The target was an Hpt domain-containing protein from Bacillota.

Target sequence: MNLRDCYMNFDGNYEDALGRLGCEKTVEKFLYKFLEDKSFNLLEVSMRNENYDEALRATHTLKGICQNLSFTQLYESSSLMTGALRGRTWEKAIEIMPQLTNDYCQIISVIEKYKRFKAEQY

Starting antibody Fv, with heavy chain (HC) and light chain (LC) each numbered sequentially: VH: QVQLVESGGGLVKPGGSLRLSCAASGFTLGDYINNWVRQAPGKGLEWVGRISSKSVGGTTDHAAPVKGRFAISRDDSENTLYLQMNSLKTEDTAVYYCTTPLHPDDSSDGEPLVVWGQGTMVTVSS VL: DIQMTQSPSSLSASVGDRVTITCRAGQSEIINVNWYQQKPGKAPKLLIYADDDLQSGVPSRFSGSGSGTDFTLTISSLQREDFATYYCQQLFGGLSFGGGTKVEIK

Co-folded model of the target and the binder:
């Protein structure tokens, strides 16, 4: 399993990421940094607490990260969420949350699988 | 060995136009993102704009101070990057560099290489 | 564009001194920072990429560190050839350079 396979598995744009980050080792490094990112957790907590200003801030941050790492699916769902929250359509935001959550979890799962695979390789 | 060489700089009056060229050798320019960066005399580095690789679509992005006045293009057959500068202002006076981050081929655990040209001077003055 | 605030703008140090240069990004989260050295009349040269990775051929006295919004370039023992201006560059959320730090040898 290589980085191109990872991007295929979560339907991201590997060529865009490689071009922006410069090399495969740097792409890998920033995928691992994404595992530690708190934006999704903050979004999840904020939505649960109906703190929609905080949710907008967290989602906007997440959207920016997705653009830089070329996470196409999560970028689209976080863009929809940003729009709903900015437009103060809370019911729409709640409807988007399951898809955004699935997109996020898919990426995390693939990165963790890759990290485990690399740790077993020598 | 890899090299970028800028040319086309010179003296131009405010409101004028100038086109800079950046010729690449030793690698294919369209395989990578290409940037223009400028440096006014005695000042720091300032990003001007970029063009994406051919595989990403060759899309361009420009810094706010030059948006609408400058245009980046690439001629893949000539392996050359261009910066068209229109409506020039005295604050555009700078050394202009082209720079390209290269990455190793797919089989490499190698490091990135950032290639810079030597720069070409643009002076906008009456 | 994300503002990069680089400090100090200049410093004077003796050969053998430890030198520290700092860049602060205006936004938190994942940041990708390069460090460059530029000597008078020359194009910039990449020293550090991806925050803390040392470019091949760069002396090991150079190191990068940091996370979040605060990033540091360190020269552990300054040499005469290290007289130069240093720039950070952030690569995420828009491209921008810090204002530069001119390192002068006493």
């Amino acid at each position: 399993m290589n980085l191109r396979d990872c991007y295929m598995n979560f339907d991201g744009n590997y060529e865009d990421a490689l071009g922006r980050l410069g090399c495969e080792k740097t792409v890998e490094k920033f995928l691992y940094k994404f595992l530690e990112d708190k934006s999704f957790n903050l979004l999840e907590v904020s939505m649960r607490n109906e703190n929609y200003d905080e949710a907008l801030r967290a989602t906007h941050t997440l959207k920016g990260i997705c653009q830089n790492l070329s996470f196409t699916q999560l970028y689209e769902s976080s863009s929809l969420m940003t729009g709903a929250l900015r437009g103060r359509t809370w019911e729409k935001a709640i409807e988007i949350m399951p898809q955004l959550t699935n997109d996020y979890c898919q990426i995390i799962s693939v990165i963790e699988k890759y990290k485990r695979f690399k740790a077993e390789q020598y | 060995q890899v090299q970028l060489v800028e040319s086309g700089g010179g003296l131009v009056k405010p409101g004028g136009s100038l086109r800079l060229s950046c010729a690449a050798s030793g690698f294919t320019l369209g395989d990578y993102i290409n940037n223009w960066v400028r440096q006014a005399p005695g000042k720091g580095l300032e990003w001007v704009g970029r063009i994406s690789s051919k595989s990403v679509g060759g899309t361009t992005d420009h810094a706010a101070p030059v948006k609408g006045r400058f245009a980046i293009s690439r001629d893949d057959s000539e392996n050359t990057l261009y910066l068209q500068m229109n409506s020039l202002k005295t604050e555009d006076t700078a050394v202009y560099y082209c720079t390209t981050p290269l990455h190793p081929d797919d089989s490499s655990d190698g490091e990135p290489l950032v290639v810079w040209g030597q720069g070409t001077m643009v002076t906008v003055s009456s | 564009d994300i503002q990069m605030t680089q400090s100090p703008s200049s410093l004077s140090a003796s050969v053998g001194d430890r030198v520290t240069i700092t860049c602060r990004a205006g936004q938190s989260e994942i940041i990708n920072v390069n460090w460059y050295q530029q000597k008078p009349g020359k194009a910039p040269k990449l020293l550090i990429y991806a925050d803390d990775d040392l470019q091949s051929g760069v002396p090991s006295r150079f190191s990068g560190s940091g996370s979040g919004t605060d990033f540091t370039l360190t020269i552990s023992s300054l040499q005469r050839e290290d007289f130069a201006t240093y720039y950070c560059q952030q690569l995420f959320g828009g491209l921008s350079f810090g204002g530069g730090t001119k390192v002068e040898i006493k």

All structures and binding changes described here were predicted by computation, and none was confirmed by measurement.

The predicted outcome of HC D105G/S108D for engagement of the target was a large loss. Neither CDR-H3 residue had made a steady contact, and the variant could not be placed reliably on the target. Shifting a negative charge and adding a flexible glycine may have altered the loop, but the contacts offered no explanation.

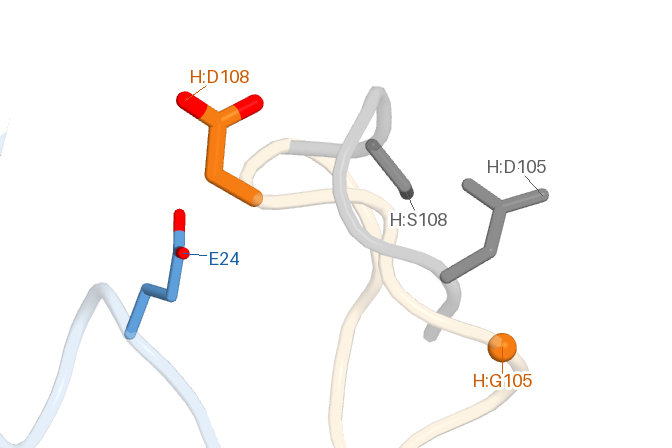
HC D105G/S108D with target E24, showing old side chains in gray, new ones in orange and target residues in blue. The close-ups each come from a single predicted structure, whose polar contacts are dashed; the text follows the consensus of the predictions, so the two can differ.

With HC V56A and LC A50T/G93D, affinity was expected to fall sharply. HC V56 in CDR-H2 had rested against target E15, while the backbones of LC A50 in CDR-L2 and LC G93 in CDR-L3 had hydrogen-bonded to target K29 and N68, respectively. No dependable binding mode emerged. Larger side chains may have crowded these close backbone approaches.

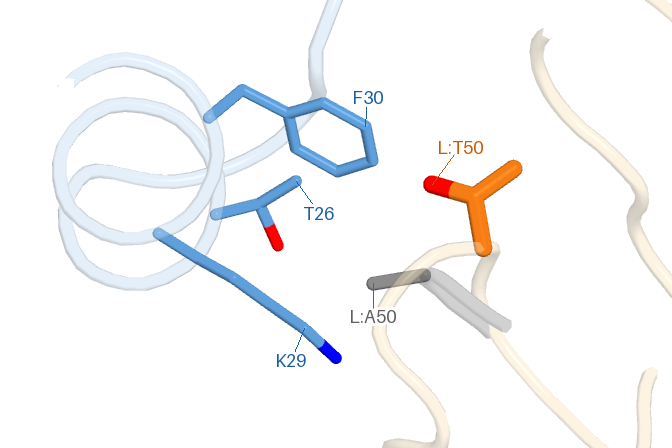
LC A50T, overlaid on the earlier design's pose, with target T26, K29 and F30.

The variant with HC L102G and LC D51G/D53Q/F92W was dropped, being predicted to bind far worse. LC D51 and D53 had formed salt bridges with target K33 and K29, LC F92 had lain against target L21, F30, N68 and L69, and HC L102 had grazed target G22. The new orientation was uncertain, but lost charge pairing and a bulkier ring were both plausible costs.

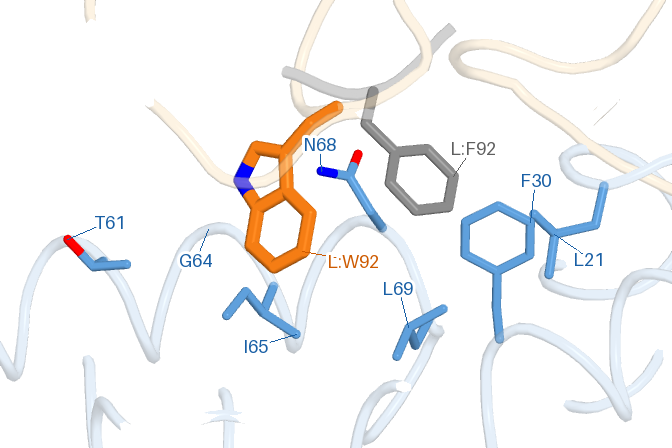
LC F92W, overlaid on the earlier design's pose, with target L21, F30, I65, N68 and L69.

The computed outcome of HC S55T/P112L with LC N32P/Y49K was a loss. HC P112 had packed against target C23 and LC N32 against target F30; HC S55 and the framework residue LC Y49 had only brushed target E15 and T26. The variant's placement was unreliable. Removing a proline from CDR-H3 and adding one to CDR-L1 could have reshaped either loop.

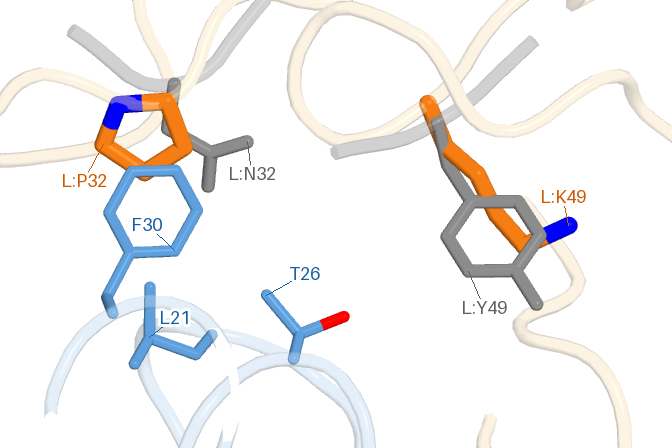
LC N32P/Y49K with target L21, T26 and F30.

In the case of HC V56N/D109R, affinity was predicted to decrease. The valine's contact with target E15 disappeared with asparagine, and HC position 109 made no steady contact with either charge. A nonpolar group may have suited the glutamate's methylene stem better, although the charge reversal could also have contributed.

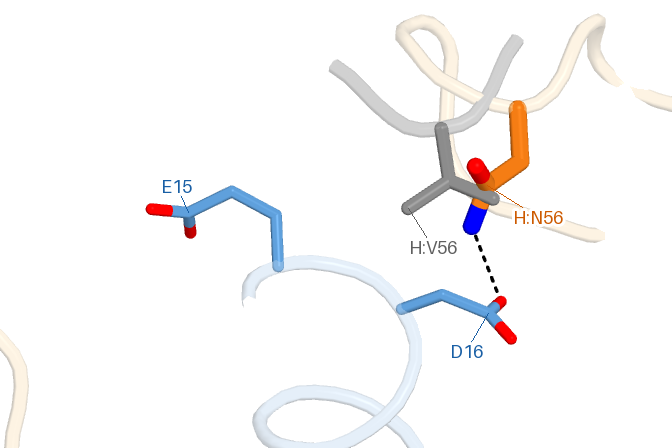
HC V56N with target E15 and D16.

The variant with HC I33T/D105G/S108D and LC N32A was kept as the running best, with far better predicted binding. HC T33 in CDR-H1 and LC A32 retained their predecessors' packing on target G19 and F30. HC G105 made no steady contact, and HC D108 just reached target E24. Elsewhere, HC R50 and P101 settled against target R20 and G22, and the LC I31 backbone bonded to target K33. In exchange, LC A50 and D53 gave up their bonds to target K29, and LC F92 left target L21.

Because HC D105G/S108D had fared poorly alone, the gain evidently needed HC I33T, LC N32A or both. Smaller side chains may have let the antibody reseat itself, and alanine would have spared a polar amide from burial against a phenyl ring.

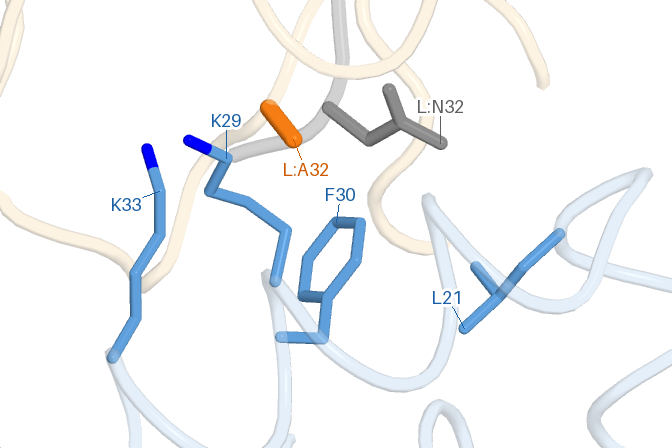
LC N32A with target L21, K29, F30 and K33.

The modelled outcome of LC A50S/L91F was a large loss. LC A50 had been packed against target K25 and T26, and LC L91 against target F30. The variant found no trustworthy orientation, perhaps because these sites tolerated little added polarity or bulk.

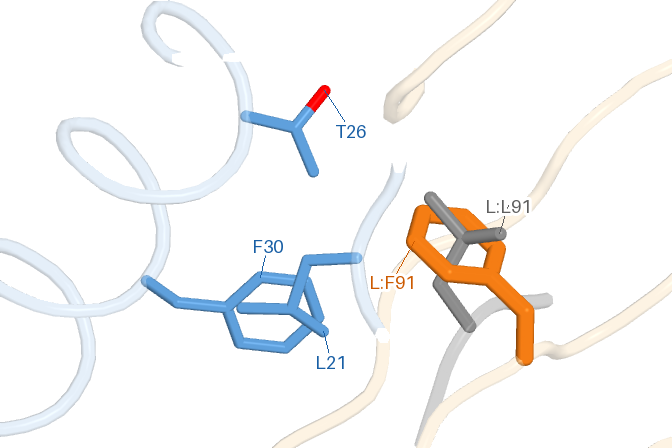
LC L91F with target L21, T26 and F30.

With LC Y49N/F92I/L95M, affinity was expected to drop steeply. LC position 49 traded packing on target C23 and K25 for a hydrogen bond to target T26. Where LC F92 had covered target G64, I65 and N68, isoleucine touched F30 and N68, and LC M95 lost the leucine's faint contact with target R20. HC T33, R50 and P101 also came away from the target. New contacts at target C23 and K29 did not compensate, suggesting that the flat aromatic rings had helped seat both chains.

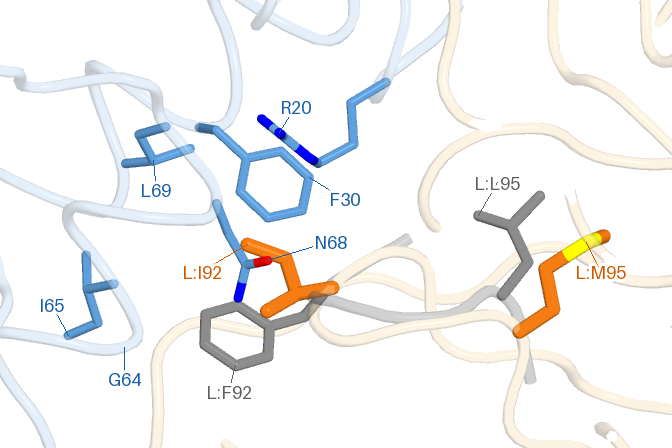
LC F92I/L95M with target R20, F30, G64, I65, N68 and L69.

The variant with HC G105S/D108E and LC D51N was set aside for weaker predicted binding. Neither new HC residue made a steady contact. LC N51 only skimmed target F30 and K33, where aspartate had formed a salt bridge with K33, and the LC I31 backbone bond to that lysine also vanished. LC A50 and D53 regained their bonds to target K29, but these apparently could not offset the weakened hold on K33.

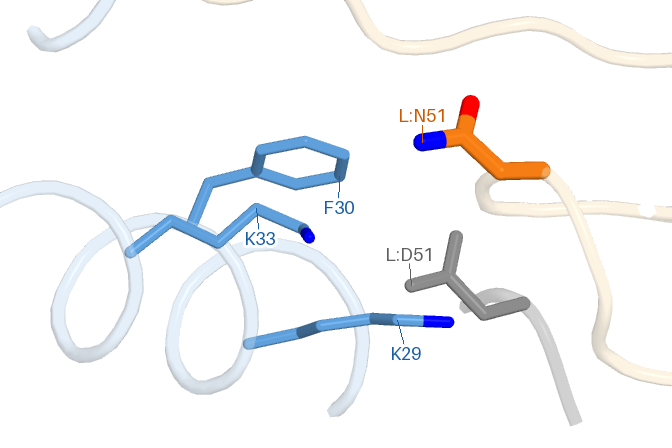
LC D51N with target K29, F30 and K33.

The predicted outcome of HC H103Y/P104S was an improvement, making this variant the running best. HC Y103 extended the histidine's packing on target L18 to G19, where the absence of a side chain could leave room for a ring. HC P104 had made no steady contact, whereas serine hydrogen-bonded to target E24 through both backbone and side chain. Either mutation could have produced the gain.

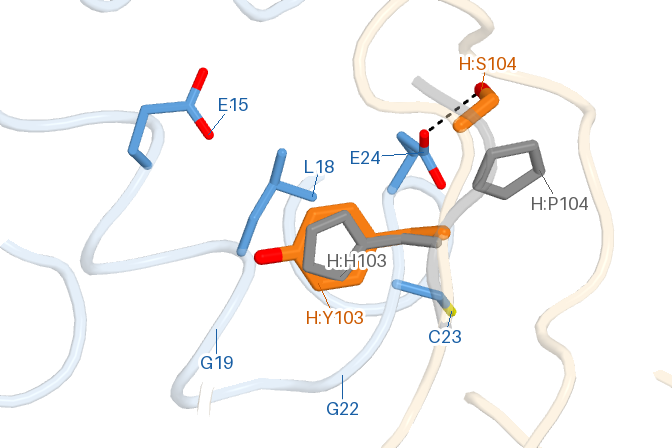
HC H103Y/P104S with target L18, G19 and E24.

In the event of HC R50W/V56K with LC A32Y/D52W, affinity was predicted to decrease greatly. HC R50 had packed on target R20 despite their like charges, HC V56 on target E15 and D16, and LC A32 on target F30. LC D52 had formed a salt bridge with target K29. No reliable complex emerged; the bulky replacements may have obstructed approach, and tryptophan could not supply the lost negative charge.

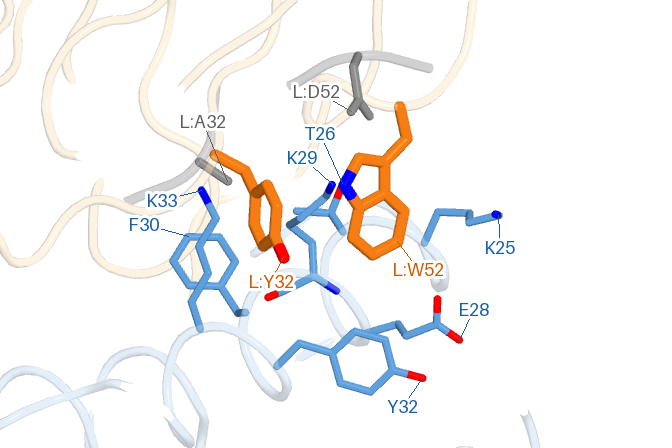
LC A32Y/D52W, overlaid on the earlier design's pose, with target K29, F30 and K33.

The variant with HC S104D/L113K and LC D53Y became the running best, with better predicted binding. LC D53 had scarcely reached target K25, whereas tyrosine packed against it, and LC A50 gained contact with target K29. HC position 113 had no steady contact before or after. HC D104 gave up the serine's hydrogen bonds and put a like charge near target E24, an apparent penalty. An aromatic face against the lysine's hydrocarbon stem was therefore the likeliest benefit, though it was never tested alone.

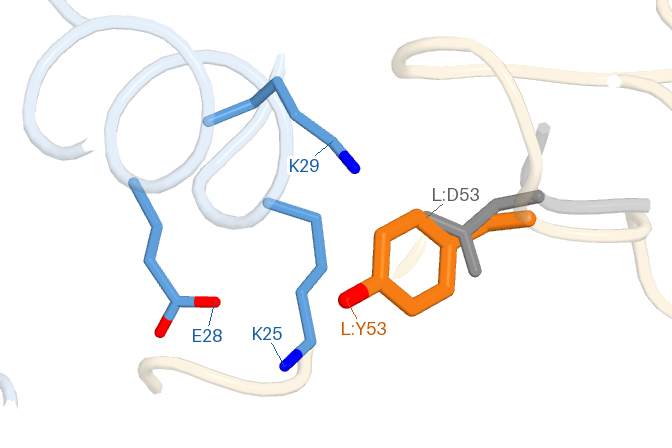
LC D53Y with target K25, E28 and K29.

The computed outcome of HC D108N with LC E29D was essentially no change, and the running best stood. In that design, HC D108 packed on target N2 and L3, hydrogen-bonded to the L3 backbone and Y114, and formed a salt bridge with K118. Asparagine replaced all this with a backbone bond to target K25, while the HC G105 backbone exchanged target R4 for Y14. LC position 29 remained marginal near target T61. The tolerance suggested that CDR-H3 had alternative ways to lie.

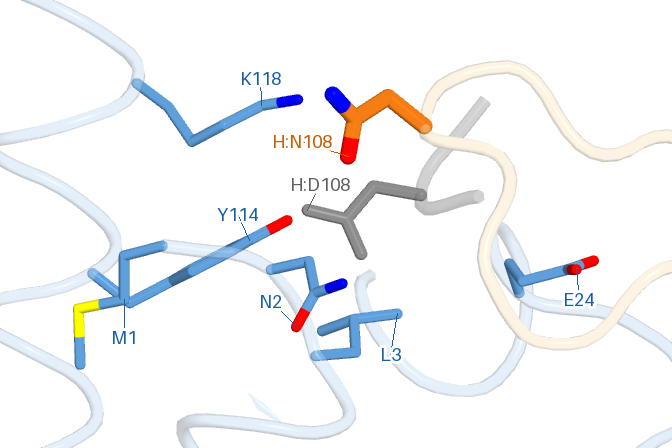
HC D108N with target N2, L3, Y114 and K118.

With HC G105Y and LC I30M/D52Q, affinity was expected to decrease. HC Y105 lost the glycine's backbone bonds to target R4 and E24, and the salt bridges from HC D106 to R4 and HC D108 to K118 disappeared. LC M30 kept the isoleucine's contacts with target F30, K33, F34 and I65 and added D37. LC Q52 held target K29 by only a hydrogen bond, although LC D51 took up a salt bridge to it. Disturbance of CDR-H3 seemed the likeliest cost.

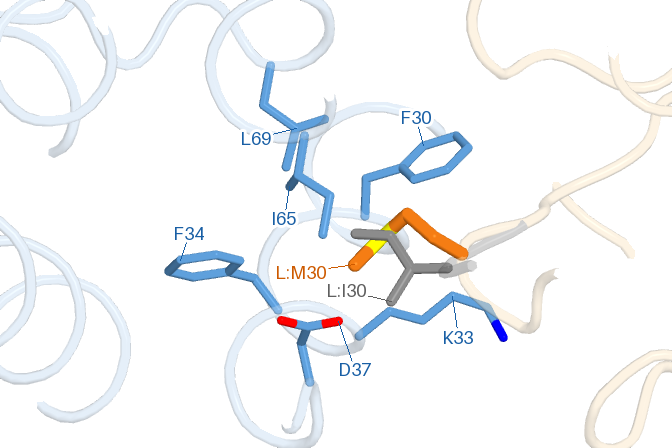
LC I30M with target F30, K33, F34, D37 and I65.

The best design overall carried HC I33T/H103Y/P104D/D105G/S108D/L113K and LC N32A/D53Y. It had a confidently modelled interface and was predicted to bind far better than the start.

Final sequence: VH: QVQLVESGGGLVKPGGSLRLSCAASGFTLGDYTNNWVRQAPGKGLEWVGRISSKSVGGTTDHAAPVKGRFAISRDDSENTLYLQMNSLKTEDTAVYYCTTPLYDGDSDDGEPKVVWGQGTMVTVSS VL: DIQMTQSPSSLSASVGDRVTITCRAGQSEIIAVNWYQQKPGKAPKLLIYADDYLQSGVPSRFSGSGSGTDFTLTISSLQREDFATYYCQQLFGGLSFGGGTKVEIK

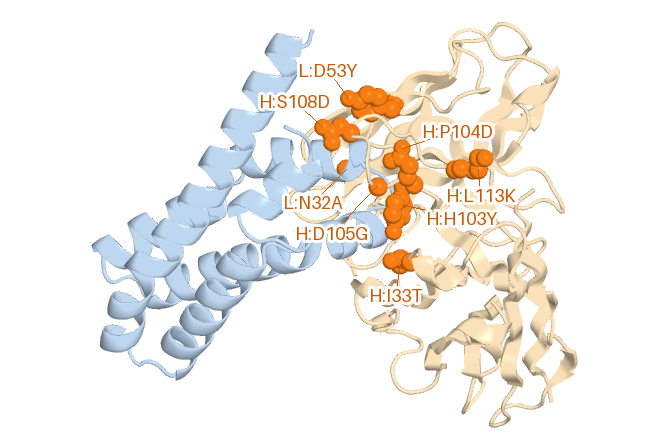
The final complex, with the target in pale blue, the antibody in pale orange and side chains differing from the start as orange spheres.

The predictions favored nonpolar cover for target F30, F34 and I65, with aliphatic residues at LC 30 and 91, a small alanine at LC 32 and phenylalanine at LC 92. They favored aspartates at LC 51 and 52 for target K33 and K29, tyrosines at LC 49 and 53 against target K25, and small residues at LC 50 and 93. Along target E15 to G19, the preferred set was HC V56, T33 and Y103. HC G105 and D106 engaged target R4, while the contacts of HC D108 appeared replaceable. Variants that crowded target F30, neutralized LC 51 or 52, or stripped the rings from LC 49 and 92 were disfavored, although these mutations always came in combination, leaving each individual preference an inference.